# Tuning an antibody Fv against a bacterial DUF2188 protein

The target was a bacterial DUF2188 domain-containing protein, possibly just one domain of it, and the binder was an antibody Fv. All structures and changes in binding described here were computed, and none was measured.

Target sequence: MAKSGRTVSQRDDGTWANQKDGGRRATSLHKSQKQAADAARQNLKIEGGGELKIKNEDGKIRQKDTIAPAKDPFPPNG

Starting design: VH: EVQLVESGGGLVKPGGSLRLSCAASGFTFSKYAMSWVRQTPEKRLEWVATISSKGDNTYFPDSVQGRFTISRDNAKNSLYLQMNSLRAEDTAVYYCARDDDGYVDDPMDSWGQGTTVTVSS VL: DIVMTQTPLSLSVTPGQPASISCKSSQSLENLQGDNLLNWYLQKPGQSPQLLIYLASNRFSGVPDRFSGSGSGTDFTLKISRVEAEDVGVYYCLQAVDDTDTFGGGTKVEIK

Predicted starting complex, target first:
């Protein structure tokens, strides 16, 4: 199973939420689905990778992506 | 007008149980997450539990995890807190509060008057 | 676990004078959007807490403009430009960064 997951969905006010699966609150809100999805991808890369689910306006999953972790989250000391 | 009215507080011995209720009116209850926050005799505020608007997710701090259960009945506009294995440290005024809808730009903006729970031998 | 520290513990203010309350967190409260997830509440004597400021600096509806919030990251301040009798009570900050909420210990404001 993926170690982390996030869901992008639209709120009643029309904004798009990026939320960690099982989390209480959205991490961020965006004007568009694309902006929310881009933010969620960045979060997942830092979190060690995982699954991104994108819901359309009716709440049904439109898209699922598997996100690889960031290549070097701890750059070496210079 | 948003109204939240807590009930069910009382005196209980350590190890006992109580069930608190919160009656909500003046807003669409099913659209909001709901929280319980308690205030100790020392006047510290402590978040105790949150339940999602649909009731499918619940959240607790470590101090009450496994002892408290939060539930809601959206048809009755009611929120509940089941408190088991009560300890002296659980003595507090318990408030219910309307919580955010998934982002903190609409935080706990409406609180009830509170109900007092006293846990004492 | 995010620790919230408020100072001072109490504050005695001459009416019409300013007041300033500090809230410090053990971790940054800033999210990826640049929002600072810190709220301020006032509990007046005999009342339940009421929201004053959300997202560090936004006044909640109906809150007088003599209240202002500022700060970012780990250091936050609530200012009252001219304290009035109705402003007495205990002020609390609240962090809402993760799935757990943590309140500061409170600052009691009194009129002298």
């Amino acid at each position: 199973m993926a170690k982390s997951g996030r869901t992008v969905s639209q709120r009643d006010d029309g904004t798009w939420a990026n939320q960690k699966d099982g989390g209480r609150r959205a991490t961020s809100l965006h004007k568009s689905q694309k902006q929310a999805a881009d933010a969620a991808r960045q979060n997942l890369k830092i979190e060690g990778g995982g699954e991104l689910k994108i819901k359309n306006e009716d709440g049904k999953i439109r898209q699922k992506d598997t996100i690889a972790p960031a290549k070097d989250p701890f750059p070496p000391n210079g | 007008e948003v109204q939240l009215v807590e009930s069910g507080g009382g005196l209980v011995k350590p190890g006992g149980s109580l069930r608190l209720s919160c009656a909500a009116s003046g807003f669409t209850f099913s659209k909001y997450a709901m929280s319980w926050v308690r205030q100790t005799p020392e006047k510290r505020l402590e978040w105790v539990a949150t339940i999602s608007s649909k009731g499918d997710n619940t959240y607790f701090p470590d101090s009450v995890q496994g002892r408290f259960t939060i539930s809601r009945d959206n048809a009755k506009n009611s929120l509940y807190l089941q408190m088991n294995s009560l300890r002296a440290e659980d003595t507090a005024v318990y408030y219910c509060a309307r919580d955010d809808d998934g982002y903190v730009d609409d935080p706990m903006d409406s609180w009830g008057q509170g109900t007092t729970v006293t846990v004492s031998s | 676990d995010i620790v919230m520290t408020q100072t001072p513990l109490s504050l005695s203010v001459t009416p019409g004078q300013p007041a300033s309350i500090s809230c410090k967190s053990s971790q940054s409260l800033e999210n990826l959007q640049g929002d600072n997830l810190l709220n301020w509440y006032l509990q007046k004597p005999g009342q339940s807490p009421q929201l004053l400021i959300y997202l560090a600096s936004n006044r909640f509806s109906g809150v007088p403009d003599r209240f202002s919030g500022s700060g970012s990251g780990t250091d936050f301040t609530l200012k009252i430009s001219r304290v009035e009798a109705e402003d007495v009570g205990v002020y609390y900050c609240l962090q809402a960064v993760d799935d757990t909420d943590t309140f500061g210990g409170g600052t009691k404001v009194e009129i002298k």

Residues are numbered sequentially along each chain, not by an antibody convention.

The starting Fv gathered around a target loop bearing R24 and R25. Heavy-chain W47, T50 and Y59 lay against target R24, while heavy-chain D99 and D100 and light-chain D101 formed salt bridges to one or both arginines. Further out, heavy-chain K31 paired with target D12, heavy-chain D105 paired with target R11, and light-chain Q33 rested on the strand at target S28 and L29.

Each round mutated the best design so far, called the reference. Mutations came in groups, so explanations of individual effects are inferences.

## Round 1

Heavy-chain G102M and Y103N came with light-chain D101A. The glycine had bonded backbone to backbone with target A26, the tyrosine had touched target L29, and the aspartate had bridged target R24 and R25.

Predicted affinity decreased relative to the reference. No reliable pose emerged, though removing a negative charge beside the arginines was one plausible cost.

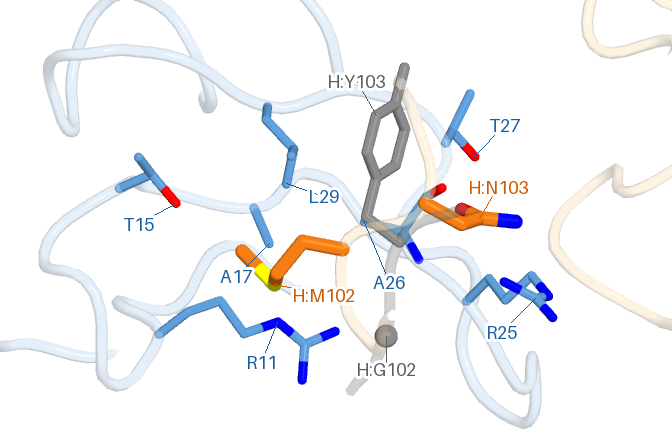
Heavy-chain G102M and Y103N near target A26 and L29, with old side chains gray, new ones orange and target residues blue. Only one of the repeated predictions is pictured each time, with dashes for its possible hydrogen bonds; some don't hold up in repeat predictions, and the text doesn't count them.

## Round 2

The light chain received D35Y in CDR-L1 and D99N in CDR-L3. D35 had no stable target contact, whereas D99 lay against target G23 and R24, hydrogen-bonding to the latter.

The target was predicted to be bound far better, and this variant became the reference. Light-chain N99 added a hydrogen bond to the backbone of target G22, probably because an amide can donate to a carbonyl where a carboxylate cannot. Light-chain Y35 still had no steady partner. Elsewhere, light-chain L32 reached target N43, and heavy-chain D105 lost its bridge to target R11.

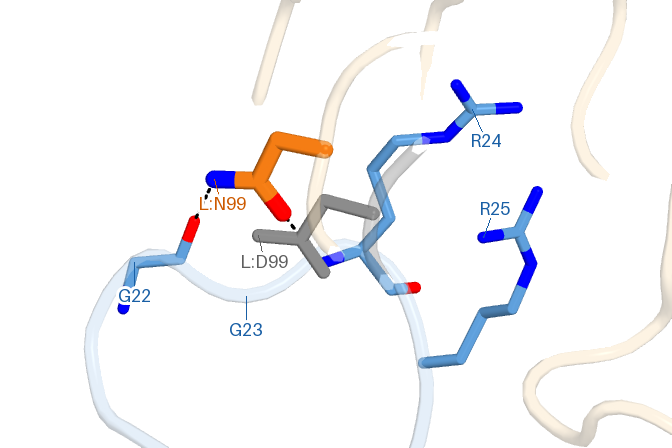
Light-chain D99N beside target G22, G23, R24 and R25.

## Round 3

Heavy-chain K54H and Y59H both altered CDR-H2. K54 had no lasting contact, but Y59 leaned on target G23 and R24 and bonded to the backbone at G22 and G23.

In the model, the pair appeared to compromise binding. Heavy-chain H54 found no partner, and H59 kept target G22 and R24 but lost G23, perhaps because its smaller ring covered less of the loop. Light-chain L32 also left target N43.

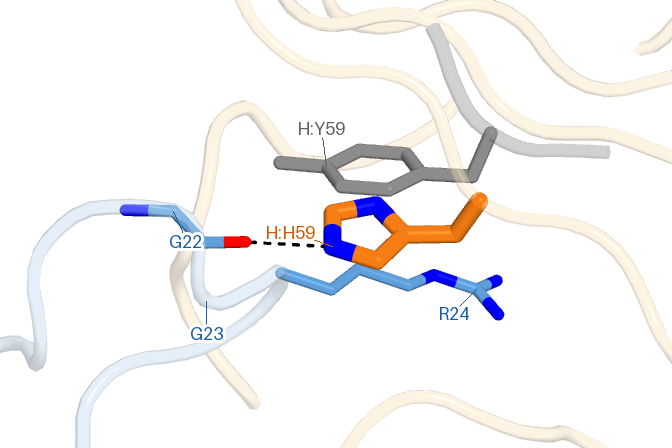
Heavy-chain Y59H beside target G22, G23 and R24.

## Round 4

Light-chain Q33Y and A96Y introduced aromatic rings. Q33 had rested on target T27 and S28, and the backbone of A96 had bonded to target R25.

With these mutations, the binder was expected to grip far worse. Its placement was uncertain, but either ring might have crowded the interface.

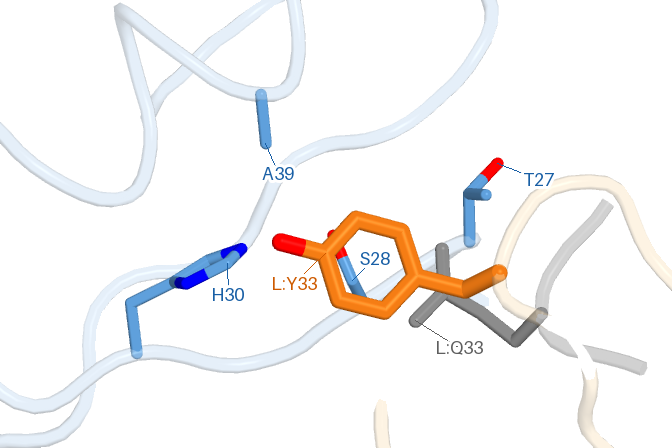
Light-chain Q33Y near target T27, S28 and A39.

## Round 5

Heavy-chain Y59Q was combined with light-chain L32N and A96D. The old residues had contacted target G22 to R24, N43 and R25, respectively.

Computed affinity fell far below the reference, and no trustworthy pose remained. Losing aromatic and aliphatic packing could have contributed, as could putting a charge where an alanine had fitted.

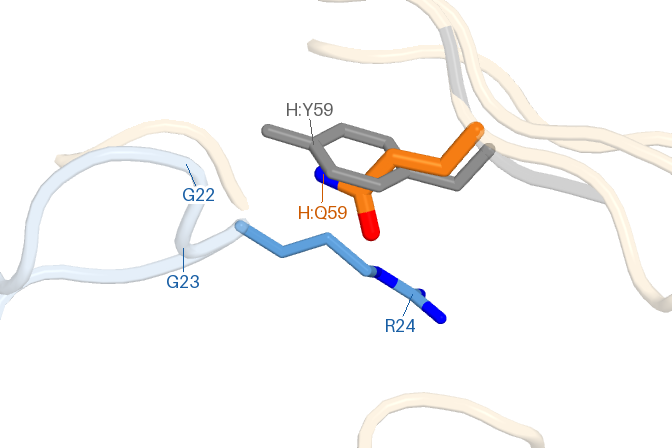
Heavy-chain Y59Q, with the variant laid onto the earlier pose, near target G22, G23 and R24.

## Round 6

Heavy-chain Y59R replaced the ring against target G23 and R24, and light-chain Q33N shortened the side chain on target T27 and S28.

The target was predicted to be bound far worse. The model could not settle on a pose, though an arginine facing target R24 might have been repelled.

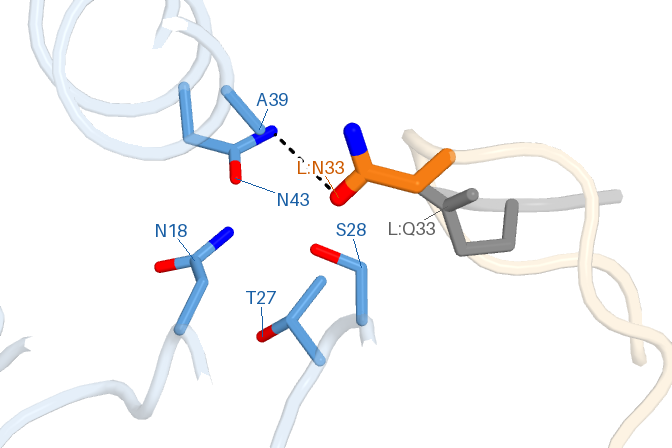
Light-chain Q33N near target T27, S28 and A39.

## Round 7

Heavy-chain T50D accompanied light-chain A96D. The threonine had touched and hydrogen-bonded to target R24, while the alanine's backbone had bonded to target R25.

The pair appeared to compromise modelled binding severely, leaving no dependable pose. Acids near arginines look attractive, but a confined carboxylate must shed water, and neighboring aspartates may have repelled these ones.

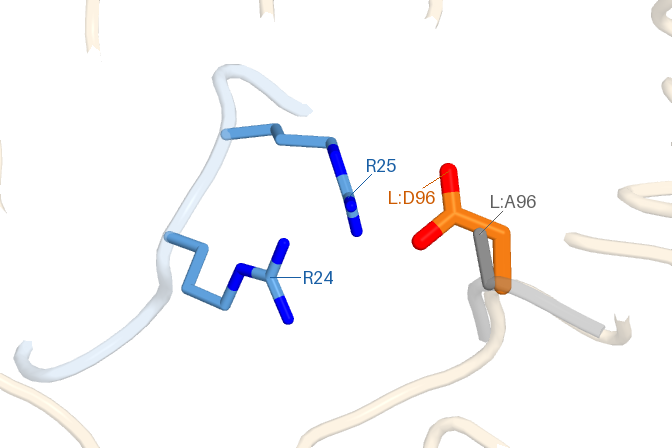
Light-chain A96D, with the variant laid onto the earlier pose, near target R24 and R25.

## Round 8

Heavy-chain D99L removed an acid paired with target R24. Light-chain D98Y changed a residue whose backbone bonded to target R25.

The predicted grip was about the same, so the reference stayed. Light-chain Y98 kept the backbone bond, and heavy-chain L99 only grazed target R24. Heavy-chain Y59 and Y103 lost target G23 and L29, respectively, but a new salt bridge from heavy-chain D106 to target R25 may have compensated.

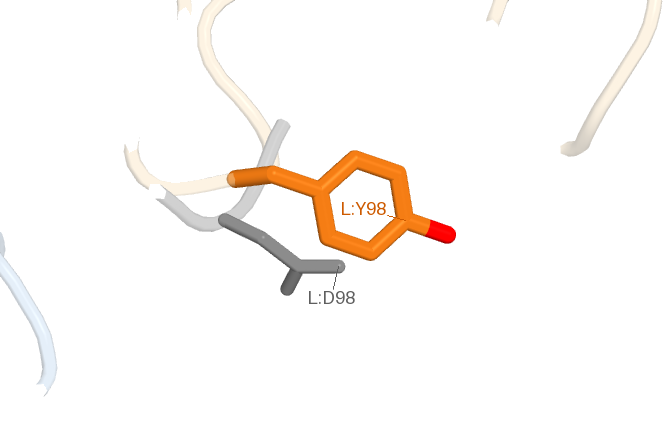
Light-chain D98Y, with no target residue near enough to draw.

## Round 9

Heavy-chain D101T changed a residue whose backbone bonded to target R11. Light-chain N99D restored the starting aspartate where the amide had reached target G22.

Predicted affinity decreased. The bond to target G22 disappeared, consistent with the need for a donor there. Heavy-chain T101 also scarcely met target R11, and light-chain L32 lost target N43.

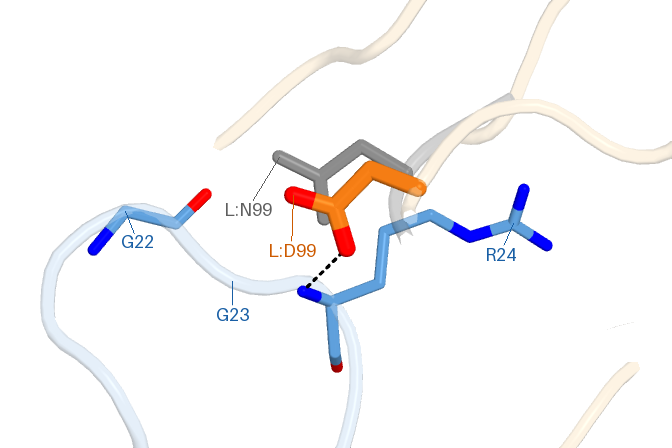
Light-chain N99D beside target G22, G23 and R24.

## Round 10

Heavy-chain D101T and G102S came with light-chain Q33M. The heavy-chain residues had made backbone bonds to target R11 and A26, respectively, and the glutamine had lain on target T27 and S28.

The target was predicted to be bound better, making this the new reference. Light-chain M33 kept the strand contacts and reached target A39 on the helix, a setting that plausibly suited a flexible, nonpolar chain. Heavy-chain T101 retained its bond, and D106 gained a bridge to target R25, although S102 only brushed target L29 and Y103 left it.

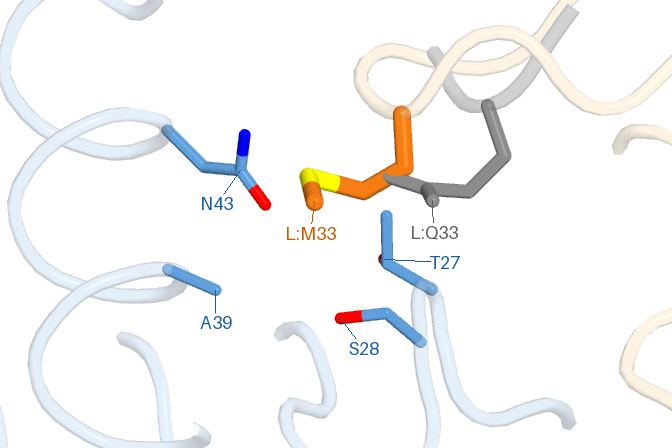
Light-chain Q33M near target T27, S28, A39 and N43.

## Round 11

Heavy-chain D105S and light-chain A96G shrank residues that each bonded to target R25 through their backbones.

The pair appeared neutral in the prediction and was not kept. Both bonds survived, suggesting that neither required the original side chain.

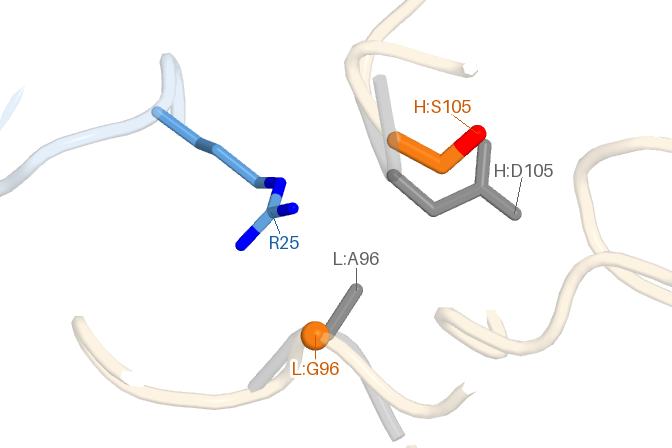
Light-chain A96G and heavy-chain D105S around target R25.

## Round 12

The light chain received Y35R and N99D. Y35 by now rested on target S28, while N99 still bonded to the backbone of target G22 and R24.

This binder was expected to grip worse. Light-chain R35 found no stable partner, and D99 again missed target G22. Either loss could have accounted for the decline.

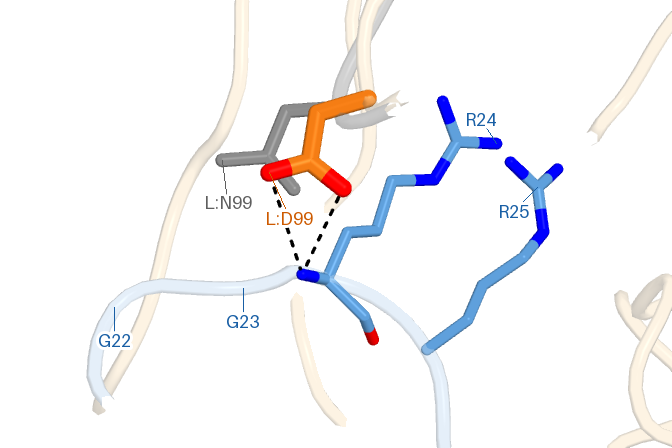
Light-chain N99D beside target G22, G23, R24 and R25.

## Round 13

Heavy-chain T101E and D105Y enlarged CDR-H3 residues whose backbones had bonded to target R11 and R25, respectively.

Computed affinity dropped below the reference. Heavy-chain E101 instead bonded to the backbone of target A26, Y105 lay on target L29, and K31 gained a salt bridge to target D12. The loop seemed to have shifted, trading its old bonds for less useful contacts.

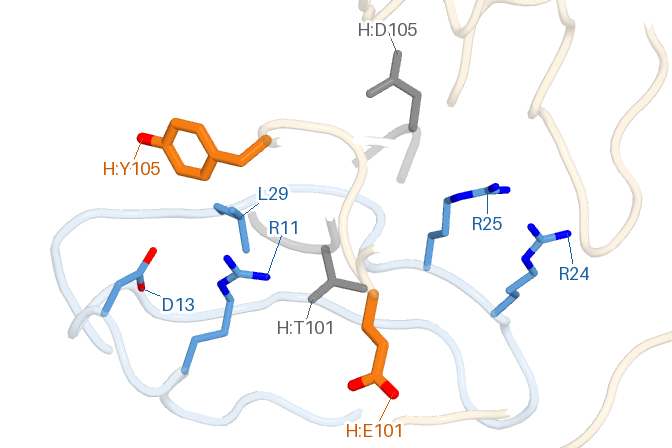
Heavy-chain T101E and D105Y, with the old binder laid onto the new pose, near target R11, R25 and L29.

## Round 14

Heavy-chain D105F was paired with light-chain L32M. The aspartate's backbone had bonded to target R25, and the leucine had sat against target N43 and E47.

The target was predicted to be bound worse. Heavy-chain F105 kept its bond and added target A26 and T27, while light-chain M32 added target I46. However, heavy-chain V104 lost target S28 and D106 lost target R25, so the ring may have displaced its neighbors.

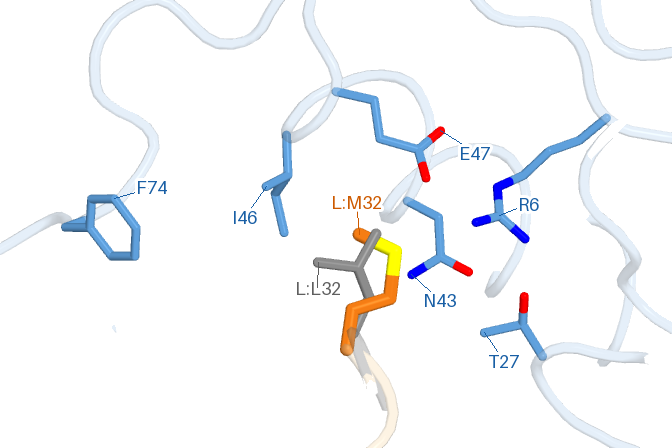
Light-chain L32M near target N43, I46 and E47.

## Round 15

Heavy-chain T101Y and D106Q came with light-chain N99L. The old residues had supplied, respectively, a backbone bond to target R11, a salt bridge to target R25, and hydrogen bonds to target G22 and R24.

Together they appeared to compromise predicted binding severely. Heavy-chain Y101 merely touched target R11, Q106 had no steady contact, and light-chain L99 met only target G23. Heavy-chain K31 and V104 lost contacts too. Stripping so much polar bonding probably loosened the whole interface.

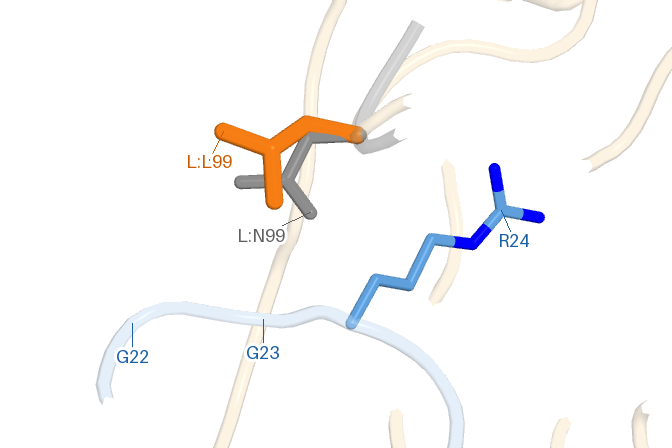
Light-chain N99L beside target G22, G23 and R24.

## Round 16

Heavy-chain D106E lengthened the acid paired with target R25, and light-chain L32I reshaped the side chain on target N43 and E47.

The modelled grip improved, and this variant became the reference. Light-chain I32 added nonpolar contact with target I46, while heavy-chain E106 lay against target R25 without a salt bridge. Methionine had also reached target I46 in a variant predicted to be weaker, so that contact alone did not explain the gain.

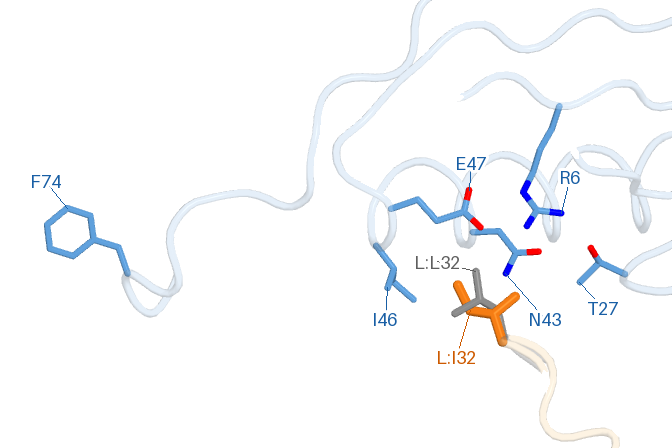
Light-chain L32I near target N43, I46 and E47.

## Round 17

Heavy-chain T50W and Y59R changed residues that both lay against target R24, with T50 also hydrogen-bonding to it.

Predicted affinity fell far below the reference. Both replacements touched target R24, and heavy-chain R59 bonded to the backbone of target G22, but W50 lacked the threonine's hydrogen bond. CDR-H3 exchanged several contacts, losing its backbone bonds to target R11 and R25. Added bulk and positive charge may have disturbed the fit.

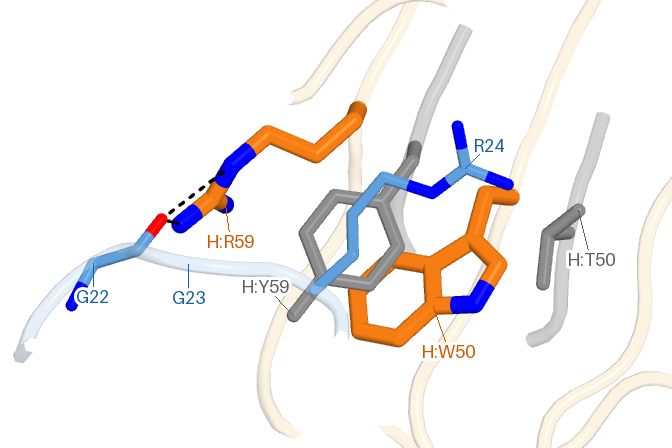
Heavy-chain T50W and Y59R beside target G22, G23 and R24.

## The final design

The best design came from round 16. It carried heavy-chain D101T, G102S and D106E, with light-chain L32I, Q33M, D35Y and D99N. It was predicted to bind far better than the start, with a confidently modelled interface.

Final design: VH: EVQLVESGGGLVKPGGSLRLSCAASGFTFSKYAMSWVRQTPEKRLEWVATISSKGDNTYFPDSVQGRFTISRDNAKNSLYLQMNSLRAEDTAVYYCARDDTSYVDEPMDSWGQGTTVTVSS VL: DIVMTQTPLSLSVTPGQPASISCKSSQSLENIMGYNLLNWYLQKPGQSPQLLIYLASNRFSGVPDRFSGSGSGTDFTLKISRVEAEDVGVYYCLQAVDNTDTFGGGTKVEIK

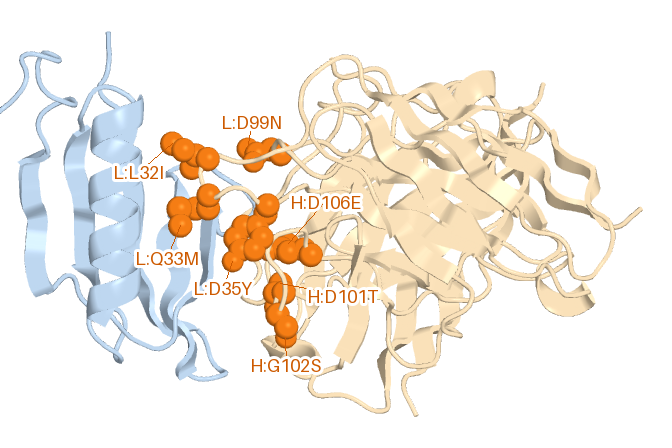
The final complex, with the target pale blue, the binder pale orange and side chains that differ from the start as orange spheres.

## What the predictions favored

Target R24 and R25 anchored the interface. Around them, the predictions favored aromatic heavy-chain W47 and Y59, small polar heavy-chain T50, and acidic light-chain D101. Heavy-chain D99 also paired with target R24, though its loss was tolerated in one combination. At light-chain 99, they favored asparagine, which could donate a hydrogen bond to the backbone of target G22.

Along the target's strand and helix, they favored nonpolar packing: light-chain M33 on target T27, S28 and A39, light-chain I32 on target N43, I46 and E47, light-chain Y35 on target S28, and heavy-chain V104 on target S28 and L29. Modest side chains suited the backbone-bonding positions, light-chain 96 and heavy-chain 101 and 105, while heavy-chain 106 stayed acidic beside target R25.

The predictions argued against replacing heavy-chain Y59 or light-chain N99, putting aromatic rings at heavy-chain 101 or 105, and adding bulk or charge at heavy-chain 50 or light-chain 96. Because no mutation was tested alone, these preferences rested on combinations.